Scientist: The target is the cell division protein SepF from Marinitenerispora sediminis, possibly just one domain of it: MSITDAESLNSYHTLSQGDPAIRLTKALRYSPHDYQSAVSEISIRYREGRVISIDLSKMNPHQASRLVDFCSGMAAGSHGWIYRITDHAIIITPQG

The starting binder is a 112-residue nanobody: EVQLVESGGGLVQAGGSLRLSCVASGITSGLLGMAWYRQPPGNERDWVATIGFLTTEYADSVKGRFTVSRDNAKNTLYLQMNSLEPEDTATYYCWDRFQRIWGQGTLVTVSS

Predicted starting complex, target first:
């Protein structure tokens, strides 16, 4: 059993910088397999001000769509941004 | 700001087809979750179809006849309408679920 989601999040060592442009170039990369763990980890890092690039290709489509809906609501409620970067990936950035 | 502009409506005979487009302009989120609604004359706005990040859903009345899709490079949402019936006559609107905005609508009239 690979416990990669929690360990992958724990291994995200990209330093958050104060400059917004630097924060975007230092985005955390995350490839979740599981909706509940992803919601928790994304919420924590987003509230810390981190930009997160999320590869959804390893989730089933319904869970991926639910996670995108969650991220969209979080960005809208906090005046952040969310973008589709590929057919299976998004990036989410807090406003500051 | 974001604007949605629908096009492709018109007059078509029953059994015919139309393809509606909804172009999003301005700063968008890449069409993360969009929907089509329609408002028949003198009636409320009814849900037609939803396109989520990787999923689609359809109202029972249009399943098998309508297909929703998008072209992310063009920020455009499509509704392909086949086997049209007079009861499909309505003004069709696109809805951006994240931005919570409506387009102005495009009229589809299906004649007998």
């Amino acid at each position: 059993m690979s416990i990669t989601d929690a360990e992958s999040l724990n291994s995200y060592h990209t330093l958050s910088q104060g400059d917004p442009a630097i924060r975007l170039t230092k985005a955390l990369r995350y490839s979740p397999h599981d909706y509940q763990s992803a919601v928790s980890e994304i919420s924590i890092r987003y509230r810390e001000g981190r930009v997160i690039s999320i590869d959804l290709s390893k989730m089933n489509p319904h869970q991926a769509s639910r996670l995108v809906d969650f991220c969209s609501g979080m960005a809208a409620g906090s005046h952040g941004w969310i973008y589709r970067i590929t057919d299976h990936a998004i990036i989410i950035t807090p406003q500051g | 700001e974001v604007q949605l502009v629908e096009s492709g409506g018109g007059l078509v005979q029953a059994g015919g087809s139309l393809r509606l487009s909804c172009v999003a302009s301005g700063i968008t989120s890449g069409l993360l979750g969009m929907a089509w609604y329609r408002q028949p004359p003198g009636n409320e706005r009814d849900w037609v179809a939803t396109i989520g990040f990787l999923t689609t859903e359809y109202a029972d009345s249009v399943k098998g006849r309508f297909t929703v899709s998008r072209d992310n490079a063009k920020n455009t949402l499509y509704l392909q309408m086949n086997s049209l019936e007079p009861e499909d006559t309505a003004t069709y609107y696109c809805w951006d679920r994240f931005q919570r905005i409506w387009g102005q609508g495009t009229l589809v009239t299906v004649s007998s």

Which part of SepF are we looking at?

Colleague: A helical face running from P61 to A76, the neighbouring strand residues W81, I82, R84 and I90, and loop residues including L56, D87 and H88. Numbering is sequential along each chain, and every mutation is in the nanobody. All the structures and outcomes are model predictions, untested by experiment. The starting design, our first lead, has no reliable pose on the target.

Scientist: Is F53D, in CDR2, predicted to bind more strongly?

Colleague: No, it appears to bind more weakly. An aromatic ring gives way to a small acid, but neither version docks convincingly, so contacts can't tell us why.

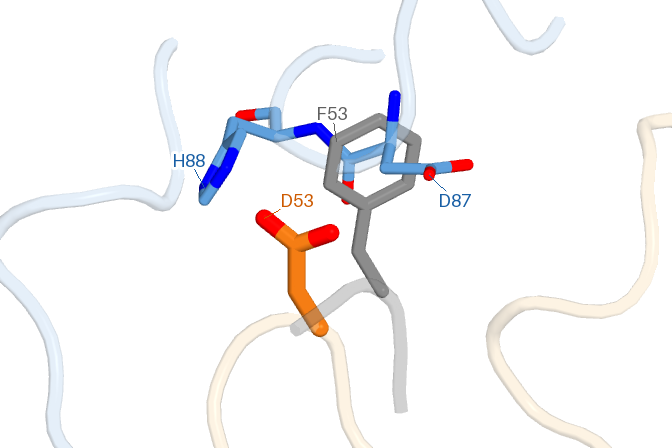
F53D near target D87 and H88, with the old binder laid onto the new pose, the old side chain gray, the new one orange and target residues blue. Only one of the repeated predictions is pictured each time, with dashes for its possible hydrogen bonds; the text goes by what most predictions agree on, which may be fewer bonds.

Scientist: Does F53Q hold on as well as the starting design in the model?

Colleague: No, less well. This neutral, polar replacement also leaves the pose uncertain, and we keep phenylalanine.

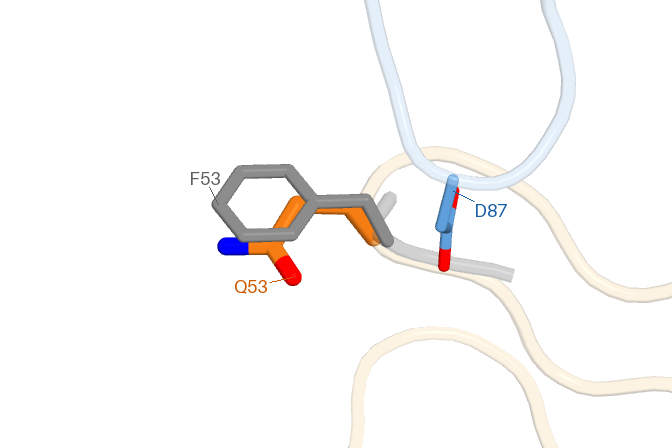
F53Q near target D87, with the old binder laid onto the new pose.

Scientist: Where is G52R, also in CDR2, predicted to land?

Colleague: Far above the starting design, so it becomes the current lead. There is now a credible pose, in which the arginine lies against target S65 and forms a salt bridge with target D69. Glycine has no side chain to offer, whereas a long, positive one can reach that acid and probably anchors the loop.

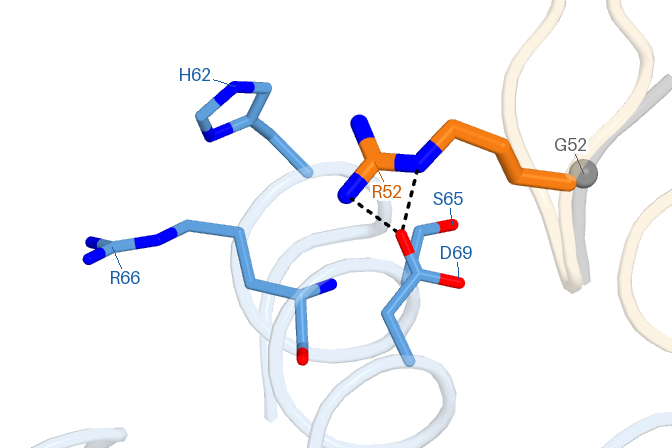
G52R with target H62, S65, R66 and D69.

Scientist: How does I27M/F53E fare in the predictions?

Colleague: Far worse, with no dependable pose. In the current lead, I27 in CDR1 makes no consistent target contact, while F53 nestles among target L56, S65, V68, R84, H88 and I90, its backbone hydrogen-bonding to R84. A charge in that partly greasy pocket is the likelier culprit, though the two mutations aren't separated.

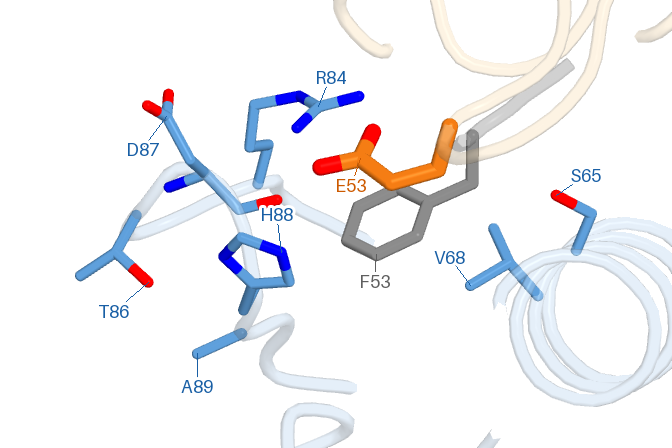
F53E near target V68, R84 and H88, with the mutant laid onto the earlier design's pose.

Scientist: Is R52Q expected to strengthen binding?

Colleague: No, it appears much weaker, and the pose becomes uncertain. Glutamine is fairly long and can hydrogen-bond, but it can't form arginine's salt bridge with target D69. That suggests the charge matters.

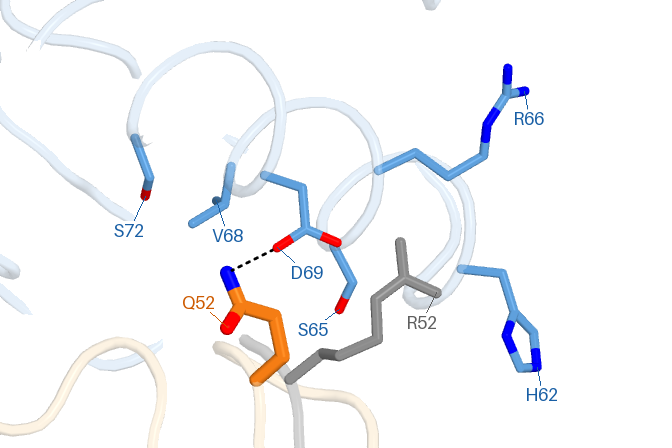
R52Q with target S65, R66 and D69.

Scientist: Does R52G/R97K keep the modelled grip?

Colleague: No, it holds on far less well and has no clear pose. In the current lead, both R52 and CDR3's R97 form salt bridges with target D69. Lysine preserves the charge at 97, but glycine removes it at 52. The reversion could suffice to explain this, so we learn little about lysine.

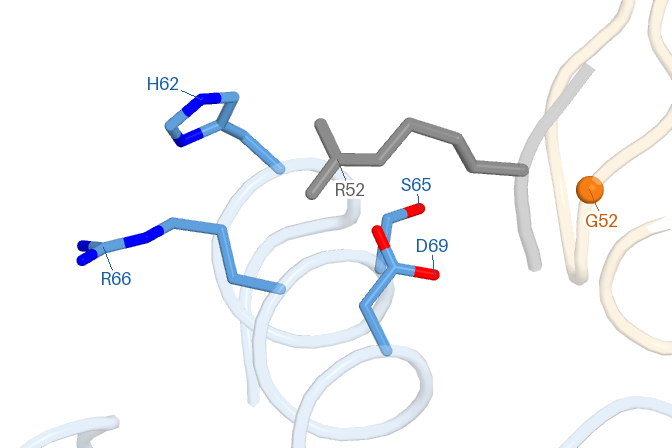
R52G with target S65, R66 and D69.

Scientist: Where do the predictions put F53I relative to the current lead?

Colleague: Far below it. Isoleucine still touches target L56, S65, V68 and R84 and adds D87, but loses H88, I90 and the backbone hydrogen bond to R84. Elsewhere, binder S29 and G30 gain hydrogen bonds to the target strand and T55 meets target S65, while binder F98 leaves target D69. A branched side chain seems a poor substitute for the flat ring, despite those gains.

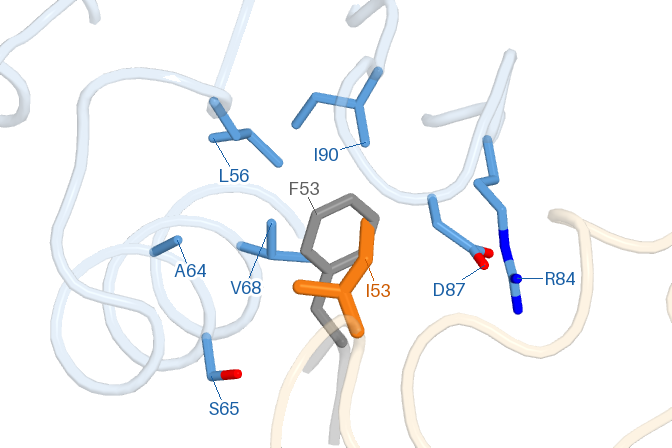
F53I with target L56, V68, R84 and I90.

Scientist: How is S29F/G33N, both in CDR1, expected to fare?

Colleague: Better, and it becomes the current lead. Serine touched only target I82, whereas phenylalanine spreads across A75, A76, W81 and I82, a hydrophobic patch suited to a ring. Asparagine adds a hydrogen bond to target D69 where glycine had no lasting contact. Binder F53 also reaches target A89, though binder R97 loses its salt bridge and N72 its contact with target R84. Either mutation, or both, could account for the gain.

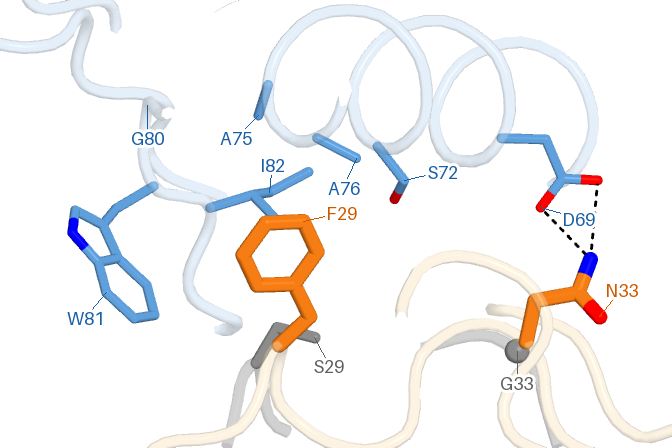
S29F/G33N with target D69, A76, W81 and I82.

Scientist: Does the model have I27V/F53Y binding more strongly?

Colleague: No, more weakly. I27 now rests on target W81, and the shorter valine only grazes it. Tyrosine hydrogen-bonds to the target backbone at T86, D87 and A89, but gives up the bond to R84 and packing against A64, H88 and A89. Binder L54 also loses target H88, while binder N72 regains target R84. The new bonds may not repay the lost packing, but neither mutation can be blamed alone.

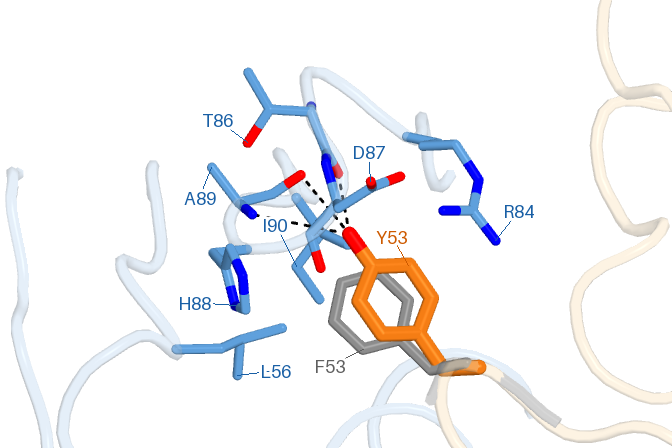
F53Y with target T86, D87, H88 and A89.

Scientist: Is L54Y, in CDR2, predicted to hold on as well as the current lead?

Colleague: Yes, and even better, so we carry it forward. Leucine touched target P61 and H88, with a backbone hydrogen bond to S65. Tyrosine keeps those, extends to L56 and A64, and hydrogen-bonds to H88. A ring with a polar tip seems to suit this mixed surface. Binder F53 gains target D87 but loses S65, A89 and its backbone bond to R84, and binder N72 settles against target R84.

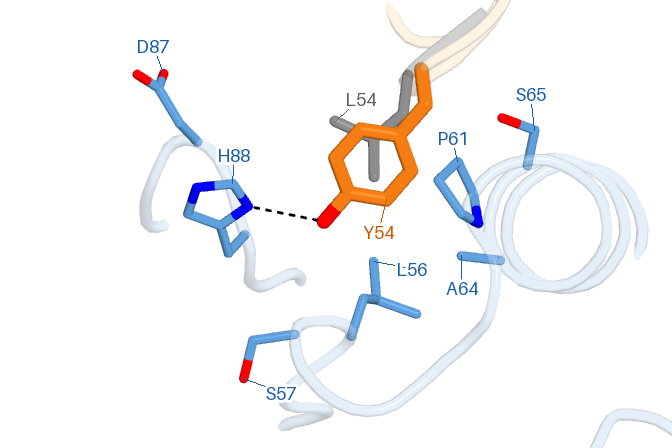
L54Y with target L56, P61, A64 and H88.

Scientist: Where does F53L land in the model?

Colleague: Far below the current lead, without a trustworthy pose. Phenylalanine sits among target L56, V68, R84, D87, H88 and I90. With both leucine and isoleucine falling well short, the pocket appears to need the ring's shape as well as its hydrophobicity.

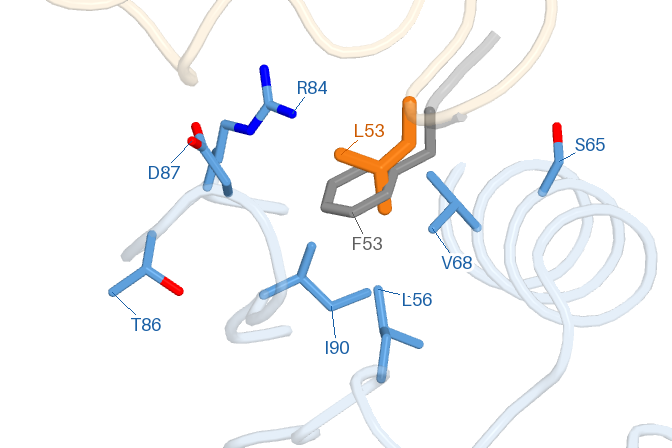
F53L with target L56, V68, R84 and I90.

Scientist: What is the predicted outcome for F29L?

Colleague: It fares about equally, so F29 stays. Leucine trades the ring's contacts with target A76, W81 and I82 for packing against Y83 and a backbone-to-backbone hydrogen bond with R84. Binder I27 leaves target W81, and binder T55 gains a backbone bond to target S65. CDR1 seems to have more than one comparable way to sit.

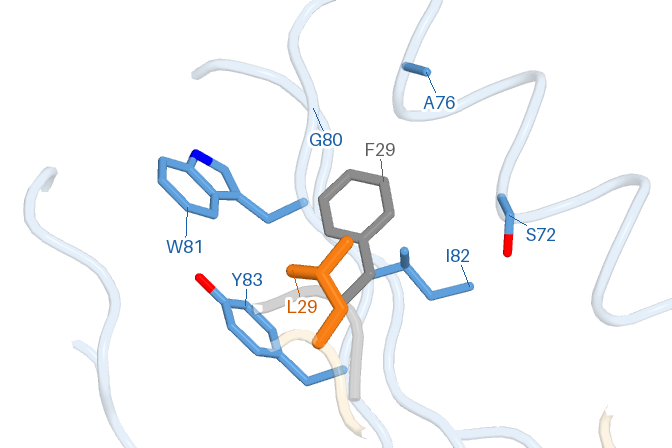
F29L with target A76, W81, I82 and Y83.

Scientist: Is T55L, in CDR2, predicted to bind more tightly?

Colleague: No, it appears comparable, and we keep threonine. Threonine touches target H62, and leucine adds P61 and S65. Covering more of this end of the helix brings no clear benefit.

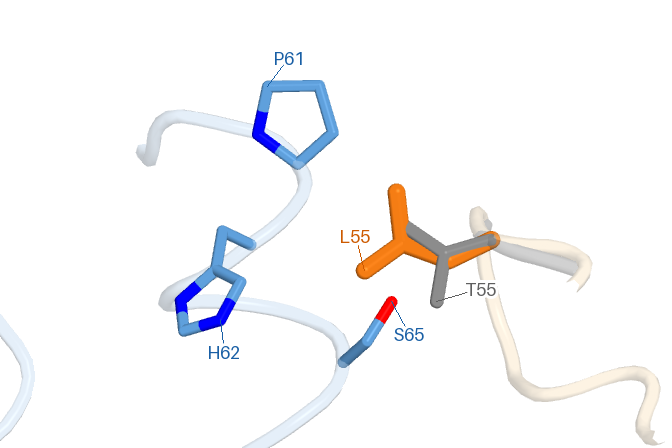
T55L with target P61, H62 and S65.

Scientist: Does I27D/Y54N hold on as well in the predictions?

Colleague: No, far less well. Aspartate still touches target W81, though a charge is a less natural partner for that ring than isoleucine. Asparagine retains target P61 and the backbone bond to S65, but loses L56, A64 and H88, including the H88 hydrogen bond. Binder T55 gains a bond to target S65. The missing tyrosine ring is a plausible cause, but aspartate may contribute.

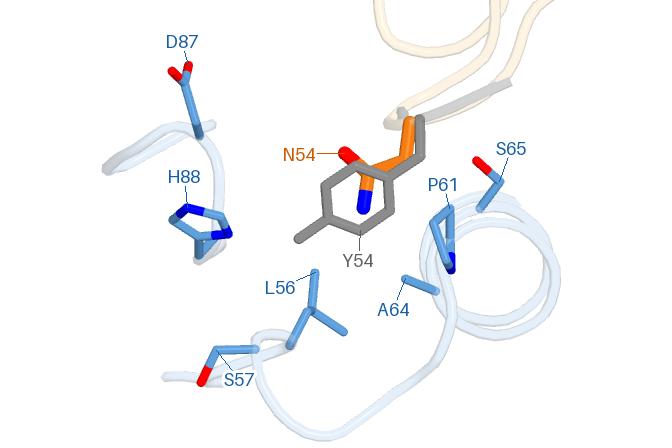
Y54N with target L56, P61, A64 and H88.

Scientist: Where is G30D, in CDR1, expected to land?

Colleague: On par with the current lead, which stays. Glycine only brushes target R84, while aspartate lies against Y83 and R84 and hydrogen-bonds to the R84 backbone. No salt bridge appears, and the cost of shielding an acid from water may offset the new contacts.

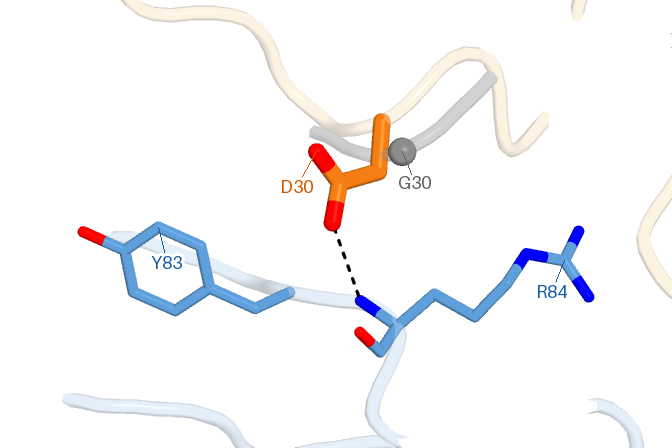
G30D with target Y83 and R84.

Scientist: How does L32F, in the same loop, fare in the model?

Colleague: About equally, so leucine remains. Phenylalanine keeps leucine's contacts with target V68, I82 and R84 and adds Y83 and I90. However, binder I27 loses target W81 and binder F53 loses target H88, so the extra bulk may gain in one place what it costs in another.

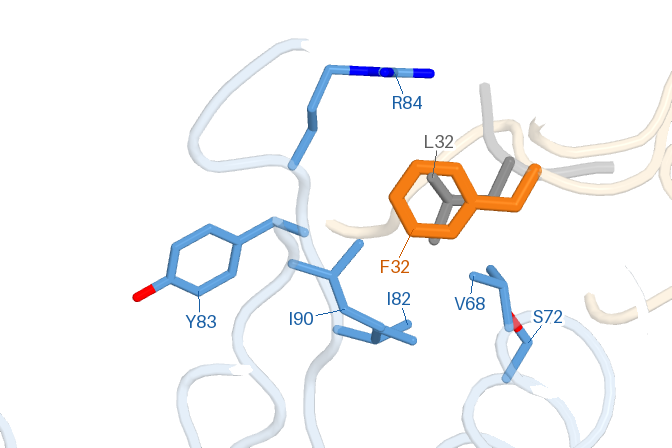
L32F with target V68, I82, Y83 and I90.

Scientist: Is N33V/F98G predicted to improve binding?

Colleague: No, it appears far weaker, and the pose is no longer reliable. Valine's side chain can't make N33's hydrogen bond to target D69. Glycine removes the CDR3 ring that covers target D69, S72 and G73, where small helix residues leave room for it. Either loss could matter.

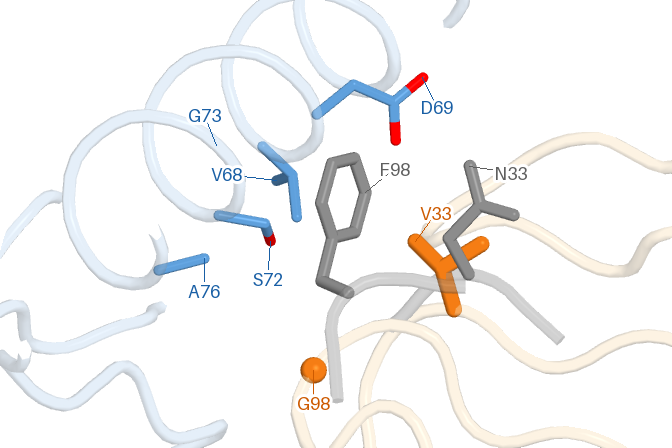
N33V/F98G with target D69, S72 and G73.

Scientist: Does Y54W keep the current lead's predicted hold?

Colleague: No, it holds on far less well. Tryptophan touches the same target residues, L56, P61, A64 and H88, and keeps the backbone bond to S65. It swaps the H88 hydrogen bond for one to the target's D87 backbone, and binder T55 gains bonds to target S65. The contacts don't explain so large a drop, though the bigger ring may fit awkwardly.

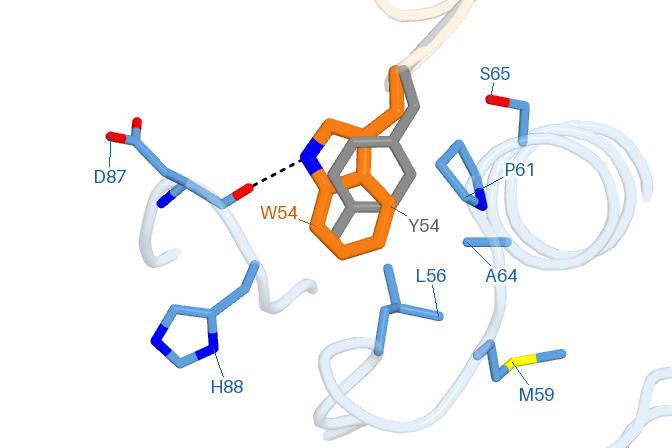
Y54W with target P61, A64, D87 and H88.

Scientist: Where do the predictions place T55V?

Colleague: On par, so threonine stays. Replacing its hydroxyl with a methyl keeps the contact with target H62 and adds P61. As with leucine, this suggests the hydroxyl is dispensable and extra hydrophobic contact earns little.

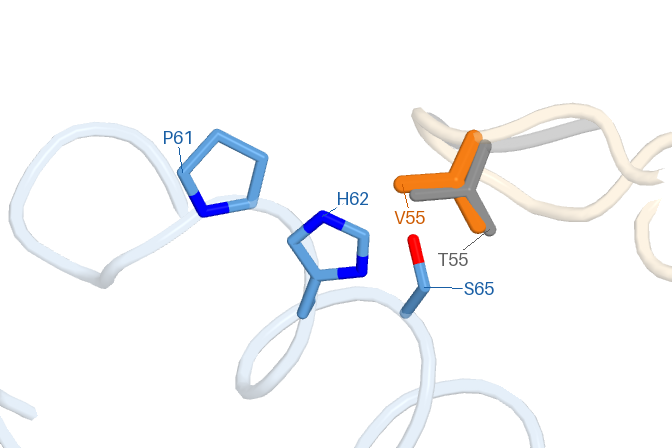
T55V with target P61, H62 and S65.

Scientist: Which design comes out best overall?

Colleague: The one carrying S29F/G33N/G52R/L54Y, predicted to be far better than the start, with a well-defined interface: EVQLVESGGGLVQAGGSLRLSCVASGITFGLLNMAWYRQPPGNERDWVATIRFYTTEYADSVKGRFTVSRDNAKNTLYLQMNSLEPEDTATYYCWDRFQRIWGQGTLVTVSS

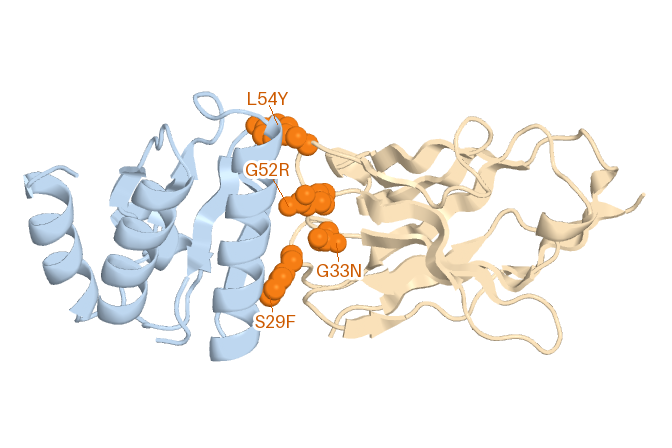
The final complex, with the target pale blue, the binder pale orange and the side chains that differ from the start as orange spheres.

Scientist: So what does this target want from a binder?

Colleague: The predictions favor three CDR2 side chains above all: arginine at 52 to pair with target D69, phenylalanine at 53 in the pocket around target L56, V68 and I90, and tyrosine at 54 to cover target P61 and A64 and hydrogen-bond to H88.

Around them, binder N33 and F98 meet the helix at target D69, while I27, F29 and L32 provide hydrophobic cover for the patch around target W81 and I82. The individual value of positions 27, 33 and 98 is uncertain, since they change only in double mutants. In the framework, N72 hydrogen-bonds to target R84, while binder R70 sits near that same positive charge, a possible repulsion that no mutant examines.

Binder positions 29 and 32 accept leucine or phenylalanine, 30 tolerates aspartate, and 55 takes threonine, valine or leucine. The predictions argue against removing the charge at 52, putting polar or aliphatic side chains at 53, or enlarging 54 to tryptophan. They favor matching shape and charge at those three positions over simply adding contacts.